The surface covered by this nanobody was made of a helical stretch and loop near the target's amino terminus, together with the face of some neighboring strands. The target was a putative PAS/PAC sensor protein from Synechococcales.

Here is its sequence: MADLDSEKVTIDQLRGTALPFLRADQEGIVVEINEAFQQVYGWLPDDILGRSLGLILPTFFKDAHHLGFSRFRITEGVGSEVLNHPLKLKTVCKDLREVESEHFIVAEREGSTWSFAATLTPLE

And here is the starting nanobody: QVQLQESGGGLVQAGGSLRLSCTTSGFTSSIRQFSWFRQAPGEEREFVGAISRSGAYTDYADSVKGRFTISRDNAKNTFYLQMNSLKTEDTAVYYCAAGRLALLRIERLLDYWGQGTQVTVSS

Computed backbone of the complex, before any changes:
Amino acid sequence: MADLDSEKVTIDQLRGTALPFLRADQEGIVVEINEAFQQVYGWLPDDILGRSLGLILPTFFKDAHHLGFSRFRITEGVGSEVLNHPLKLKTVCKDLREVESEHFIVAEREGSTWSFAATLTPLE
Amino acid sequence: QVQLQESGGGLVQAGGSLRLSCTTSGFTSSIRQFSWFRQAPGEEREFVGAISRSGAYTDYADSVKGRFTISRDNAKNTFYLQMNSLKTEDTAVYYCAAGRLALLRIERLLDYWGQGTQVTVSS
Repeated sequence: MADLDSEKVTIDQLRGTALPFLRADQEGIVVEINEAFQQVYGWLPDDILGRSLGLILPTFFKDAHHLGFSRFRITEGVGSEVLNHPLKLKTVCKDLREVESEHFIVAEREGSTWSFAATLTPLE
Repeated sequence: QVQLQESGGGLVQAGGSLRLSCTTSGFTSSIRQFSWFRQAPGEEREFVGAISRSGAYTDYADSVKGRFTISRDNAKNTFYLQMNSLKTEDTAVYYCAAGRLALLRIERLLDYWGQGTQVTVSS
């Protein structure tokens, strides 16, 4: 099938949802969150913009996630199995509660760098 | 294995109200969202609104925001579209849909669809 790229969800599509949303640069630094993310997980822009997205991951994932970003950049996204499908992960709130959540993560090439975005939804 | 059936469509005067229902049946435990789409003759199907399984998140197309409301009744396995202040532009076949992902608004991610119910708004 020649339309594999037509099935990908874009960052703009994720941003256009009403779901909790965040975007990070290729170093994993949070550059954008929406109000839904703030309301659900308790992080305000001053708390998290410019900080590592590792703040919202359980401790045992923080180092592995950081290494995954480096590998992704080197391989230019080849073989990534975490993108474009739902992941069940705990999301760490500002008050340190861990909330089981569906993460849906996408990545887009922007010139010479990568941009990453996700929606995060508490599991019901 | 999930089946959806719309009901409640019909003819209504502009400015009026109408409530659509979508009854879900089958194995629904994997469903994470419930959505309404519509299609007018000669146009592509467009998003109307969606609600997450928990009810905590709703989303609406700009053209219907403030006039349409989606709700669920967990006890009846049914979700609804309350349409108020109807306009002739709202004339369309309305489809309910459900998906296994919580991502709202994105049509190609919806796994299950009803057959549609006609809504006609006369001036």

All structures and outcomes were computed, so statements about binding describe predicted interface quality, untested by experiment. Numbering runs sequentially along each chain and follows no antibody scheme. Every mutation was in the binder, and each design was made from, and compared with, the best so far, which we will call the incumbent.

The first design put lysine in place of Ala102, in CDR3. The starting nanobody had no reliable position on the target, so the alanine had no contacts we could trust. The result was a predicted loss. The lysine variant could not be placed reliably either, which left the loss unexplained.

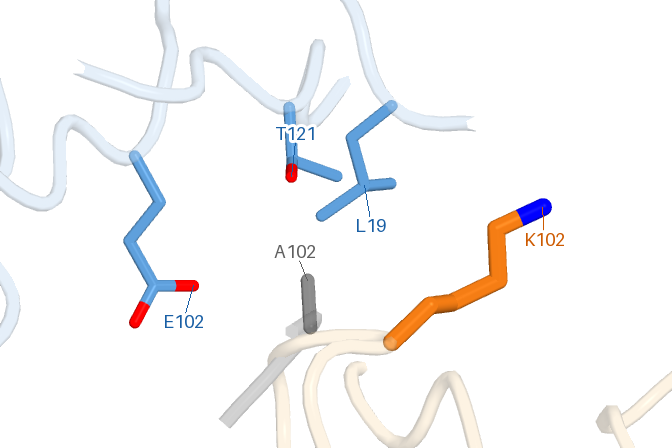
Lysine in place of Ala102, with the old side chain gray, the new one orange, and target residues Leu19, Glu102 and Thr121 blue. Here and below, any dashes link polar atoms that lie close in one sampled model; the description keeps to bonds found in a majority of the models.

Next came serine in place of Asp59, a CDR2 residue whose partners were equally unknown. Predicted binding was reduced. The docking stayed uncertain, so exchanging this charge for a small hydroxyl group was evidently not enough to settle it.

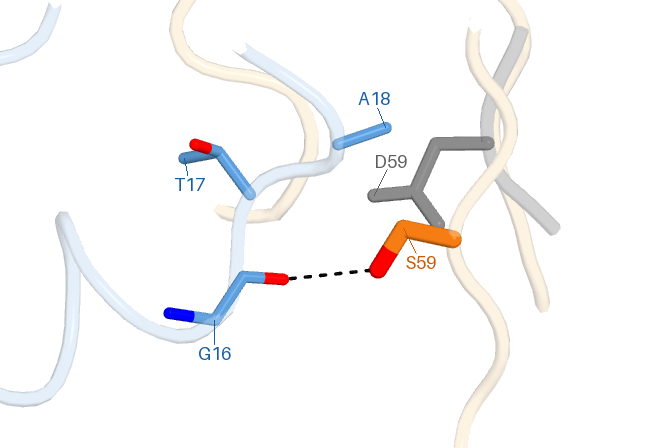
Serine in place of Asp59, with target residues Gly16, Thr17 and Ala18.

The third design combined leucine in place of Thr58, in CDR2, with glutamate in place of Ala102, again without known contacts. The pair was computed to be unfavorable, and no dependable complex emerged. Both charges had now been tried at position 102 without benefit, although here the leucine could have been responsible.

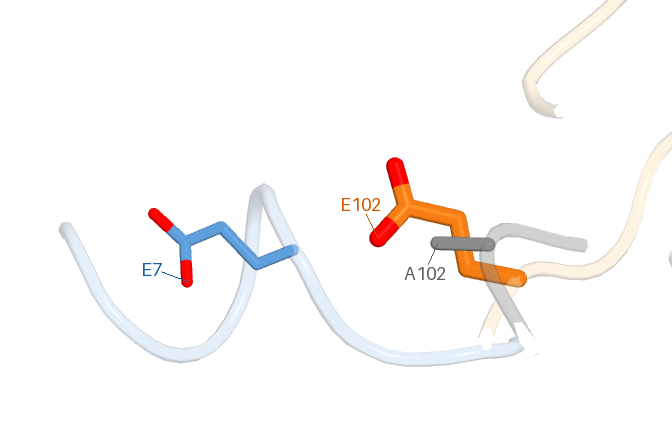
Glutamate in place of Ala102, with target Glu7 and the old binder laid onto the new pose.

Isoleucine in place of Asp59 then swapped the acid, its surroundings still undefined, for a branched hydrocarbon. The predicted effect was negative. Without a trustworthy arrangement of the two proteins, no contact could account for that.

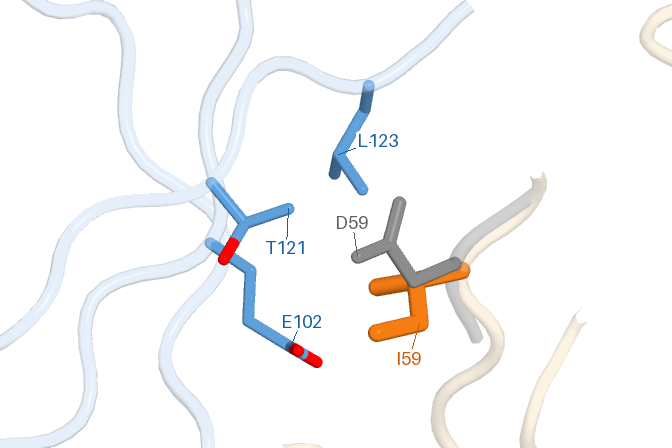
Isoleucine in place of Asp59, with target Glu102, Thr121 and Leu123 and the old binder superimposed on the new pose.

Another design carried tyrosine in place of Ser54 and threonine in place of Ile106, adding bulk to CDR2 and polarity to CDR3 at positions with no established partners. This gave a predicted loss. The binding mode remained unclear, and the effects of the two mutations could not be separated.

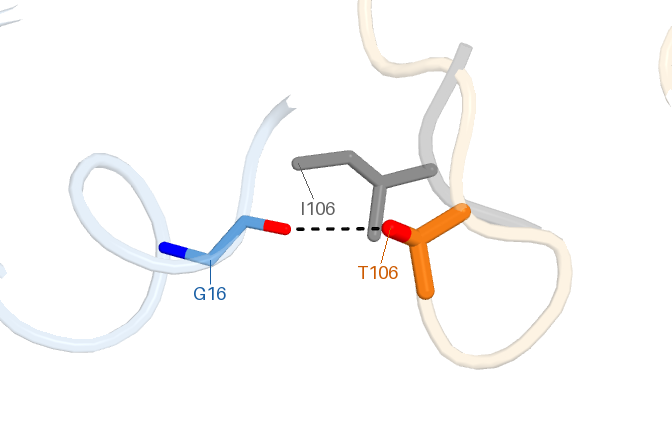
Threonine in place of Ile106, with target Gly16 and the old binder overlaid on the new pose.

Then came methionine in place of Tyr57 with isoleucine in place of Asp59, both in the still unplaced CDR2. Predicted binding was reduced, and the placement stayed doubtful. Since the isoleucine had already been unfavorable alone, this told us little about methionine.

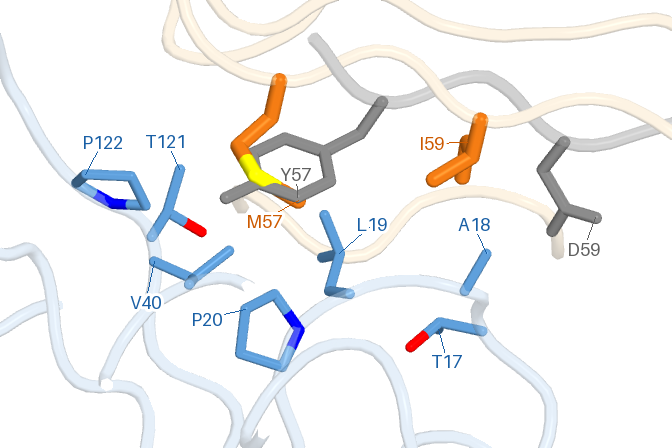
Methionine in place of Tyr57 and isoleucine in place of Asp59, with target Thr17, Ala18, Leu19, Pro20, Val40, Thr121 and Pro122.

Serine in place of Arg53, in CDR2, and glutamate in place of Arg108, in CDR3, removed two arginines whose contacts were unknown. The combination was computed to be unfavorable. This shift toward negative charge produced no convincing interface to interpret.

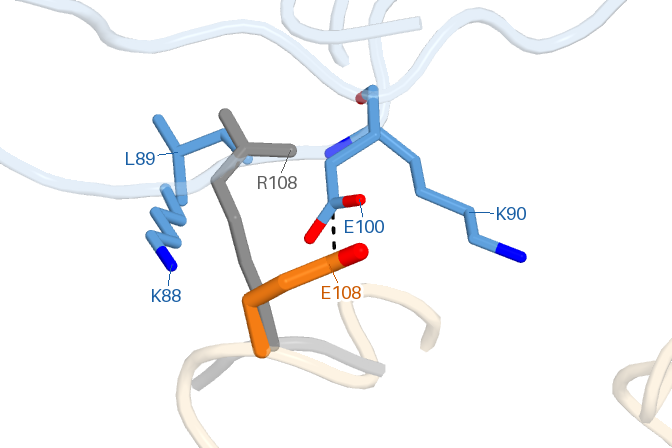
Glutamate in place of Arg108, with target Lys88, Leu89, Lys90 and Glu100 and the old binder laid onto the new pose.

Serine in place of Arg53 appeared again, now with proline in place of Ile106; neither original residue had an assigned partner. The predicted effect was negative. Proline restricts the backbone and may have altered CDR3, but the complex was too uncertain to tell. The starting nanobody remained the incumbent.

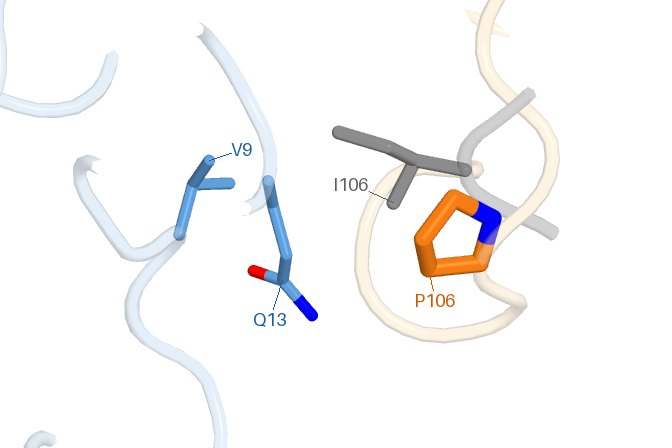
Proline in place of Ile106, with target Val9 and Gln13.

The next design put phenylalanine in place of Tyr57, removing just a hydroxyl from a ring with no defined contacts. The result was a large predicted gain, and this became the incumbent. The nanobody now had a credible position, with Phe57 against target Leu19, Pro20, Val40, Thr121 and Pro122. That patch is mostly nonpolar. Burying a hydroxyl costs its hydrogen bonds to water, and this site probably offered nothing in return, whereas the plain ring could fit without that penalty.

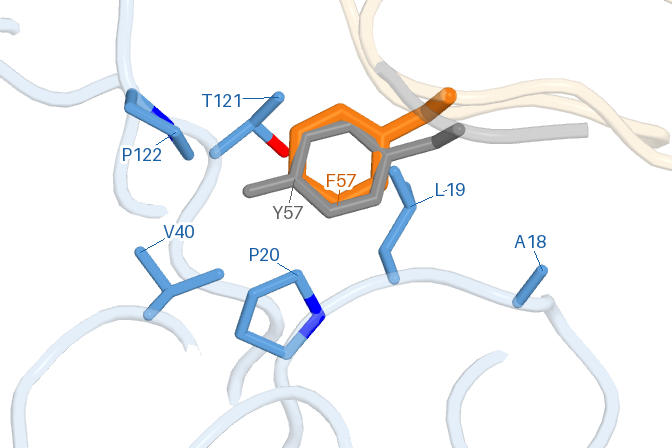
Phenylalanine in place of Tyr57, with target Ala18, Leu19, Pro20, Val40, Thr121 and Pro122.

On that background came asparagine in place of Ser54 and asparagine in place of Asp59. The serine had rested against target Glu124, and the aspartate against target Ala18. Predicted binding was improved, and both mutations were carried forward. Asn54 only grazed target Pro122 and Glu124, while Asn59 formed hydrogen bonds to the backbone of target Gly16 and Thr17. An amide can donate hydrogen bonds to backbone carbonyls, which a charged aspartate cannot, so Asn59 offered a plausible explanation, though neither mutation was tested alone.

The rest of the interface shifted too. Binder Leu103 reached target Val9, and binder Ile106 and Arg108 engaged target Gln13. Meanwhile, Phe57 lost contact with target Thr121, and the backbone of binder Ala102 and Leu103 gave up its hydrogen bonds to target Glu102.

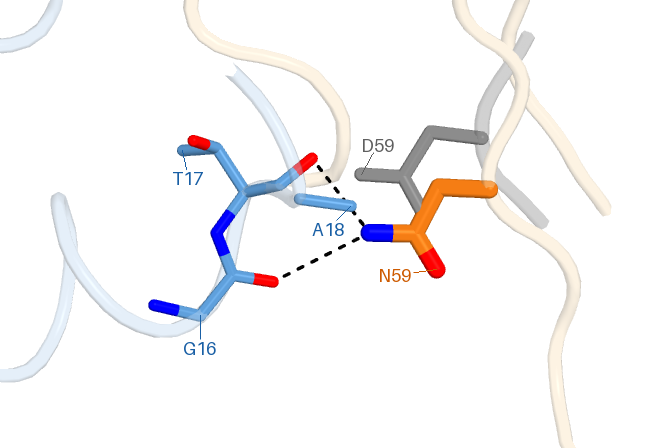
Asparagine in place of Asp59, with target Gly16, Thr17 and Ala18.

Back in CDR3, serine in place of Leu101 shortened a side chain that had lain against target Pro86 and Phe104. This was computed to be favorable, and the serine joined the incumbent. Ser101 still touched Pro86, but exchanged the Phe104 contact for a hydrogen bond to target Glu102. The backbone of binder Ala102 regained its bond to that glutamate, and binder Arg32 and Asn59 picked up packing with target Leu123 and Thr17, respectively. Against that, binder Leu103 left target Val9, and Arg108 lost hydrogen bonds to target Lys8 and Gln13. A small hydrogen bond donor probably suited the neighborhood of the glutamate better than a bulky hydrocarbon did.

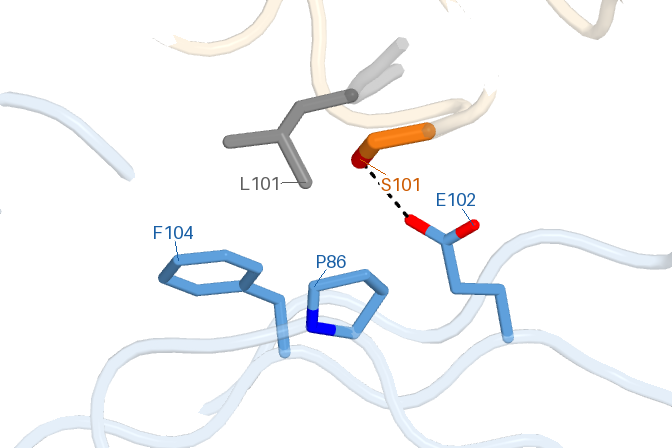
Serine in place of Leu101, with target Pro86, Glu102 and Phe104.

Tryptophan in place of Ile106 enlarged a residue that had sat against target Val9 and Gln13. Predicted binding was sharply reduced, and the isoleucine stayed. The tryptophan kept both partners and also reached target Thr17, while binder Asn59 lost its packing there and binder Leu109 met target Pro86. The large ring may have crowded the area around Thr17, although the contacts alone did not explain so large a loss. Notice that touching more of the target did not make a better design.

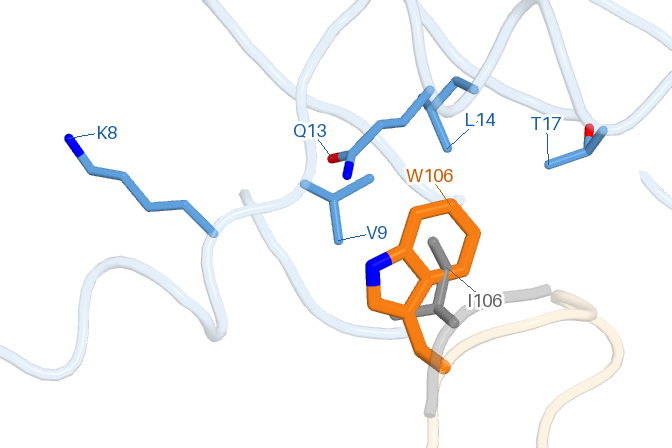
Tryptophan in place of Ile106, with target Lys8, Val9, Gln13, Leu14 and Thr17.

Next was arginine in place of Ala102. The alanine had touched target Thr121 and bonded through its backbone to target Glu102. Predicted binding was essentially unchanged, so the incumbent stood. The arginine kept the Thr121 contact and formed a salt bridge with the glutamate, but the backbone bond disappeared. Elsewhere in the binder, Leu103 and Arg108 gained contacts while Arg32, Asn59 and Ser101 lost some packing. These changes may simply have cancelled, and the glutamate already had a charged partner in binder Arg32.

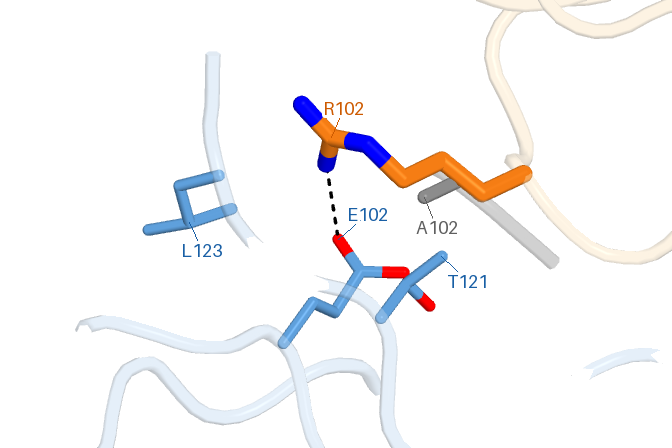
Arginine in place of Ala102, with target Glu102, Thr121 and Leu123.

The following design had histidine in place of Arg32, in CDR1, and histidine in place of Ser101. Besides its salt bridge to target Glu102, the arginine had touched target Leu123 and lain near the like charge of target Lys88. The serine had bonded to the same glutamate and touched target Pro86. The predicted effect was strongly negative, and neither mutation was kept. The nanobody could no longer be placed with confidence. Histidine is mostly neutral, shorter than arginine and bulkier than serine, so the pair plausibly disrupted the network around Glu102, though the share of each remained unknown.

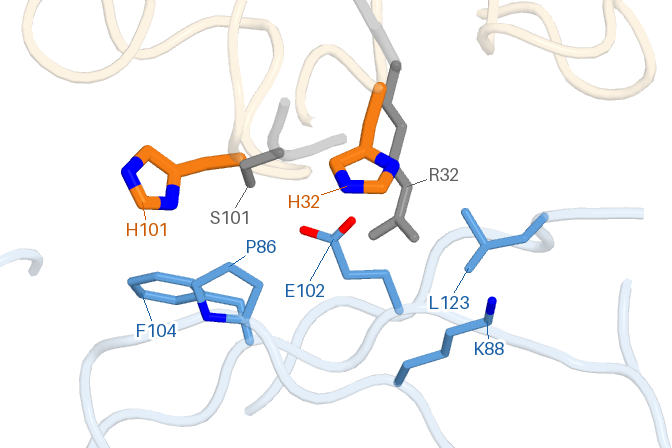
Histidines in place of Arg32 and Ser101, with target Pro86, Lys88, Glu102, Phe104 and Leu123.

Isoleucine in place of Arg100 was then paired with tyrosine in place of Leu104, both in CDR3. The arginine had only brushed target Glu102, and the leucine had leaned on target Leu19. A large predicted loss followed, leaving the incumbent as it was. Ile100 made similarly marginal contact, while Tyr104 kept Leu19, touched target Thr17 and bonded to its backbone. However, binder Asn59 lost its bond to target Gly16 and its packing against Thr17, and binder Leu103 lost its backbone bond to target Glu102. The tyrosine may have intruded on Asn59, or losing the arginine may have changed the loop; this design could not distinguish the two.

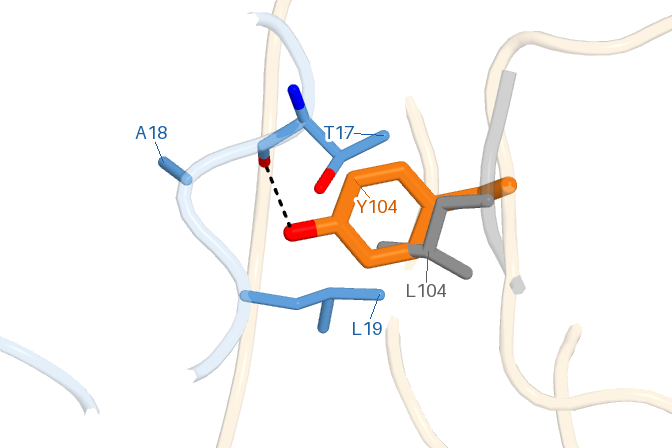
Tyrosine in place of Leu104, with target Thr17, Ala18 and Leu19.

Glutamine in place of Asn59 lengthened by one carbon a side chain that had bonded to the backbone of target Gly16 and Thr17 and nestled against the latter. This was computed to be unfavorable, and asparagine was retained. The glutamine preserved the Gly16 bond and the packing but lost the Thr17 bond, suggesting that the reach of the amide mattered as well as its chemistry.

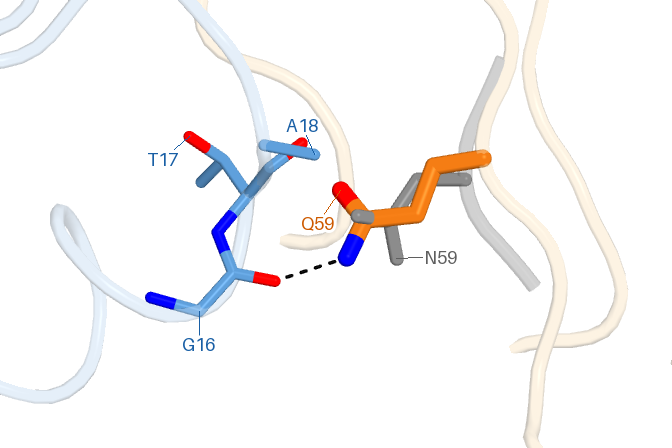
Glutamine in place of Asn59, with target Gly16, Thr17 and Ala18.

The best design of the series therefore carried Asn54, Phe57, Asn59 and Ser101. It had a confidently modelled interface and represented a large predicted gain over the start.

Here is its sequence: QVQLQESGGGLVQAGGSLRLSCTTSGFTSSIRQFSWFRQAPGEEREFVGAISRNGAFTNYADSVKGRFTISRDNAKNTFYLQMNSLKTEDTAVYYCAAGRSALLRIERLLDYWGQGTQVTVSS

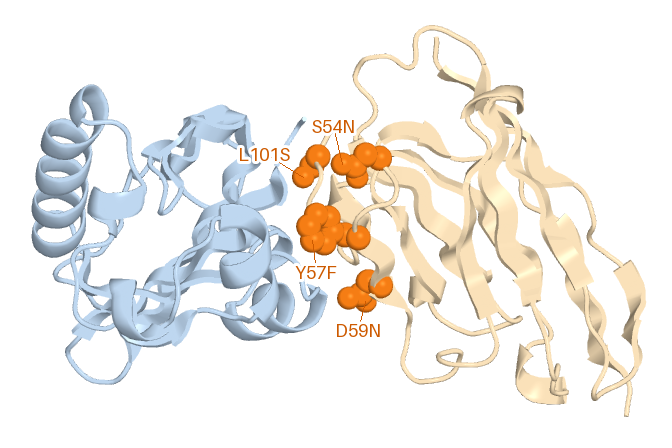
The whole final complex, with the target pale blue, the binder pale orange, and side chains that differ from the start as orange spheres.

So what did this target want from a binder? In CDR2, the predictions favored a plain aromatic ring at position 57, against target Leu19, Pro20 and Pro122, and a short amide at 59, bonded to the backbone of target Gly16 and Thr17. Around target Glu102, they favored a polar network comprising the binder's Arg32, a small hydroxyl side chain at 101, and the backbone of 102 and 103. Aliphatic CDR3 residues supplied further packing: Leu103 against target Leu14, Phe104 and Thr119, Leu104 against target Leu19, Ile106 against target Val9 and Gln13, and Leu109 against target Phe104. Binder Arg108 added bonds to the backbone of target Glu7 and Asn84.

The predictions argued against a ring hydroxyl at 57, a longer amide at 59 and tryptophan at 106, and they gave no reward for charge at 102. They also disfavored histidines at 32 and 101, and isoleucine at 100 with tyrosine at 104, though only as pairs. On this surface, they generally preferred side chains that fitted their own patch without crowding their neighbors.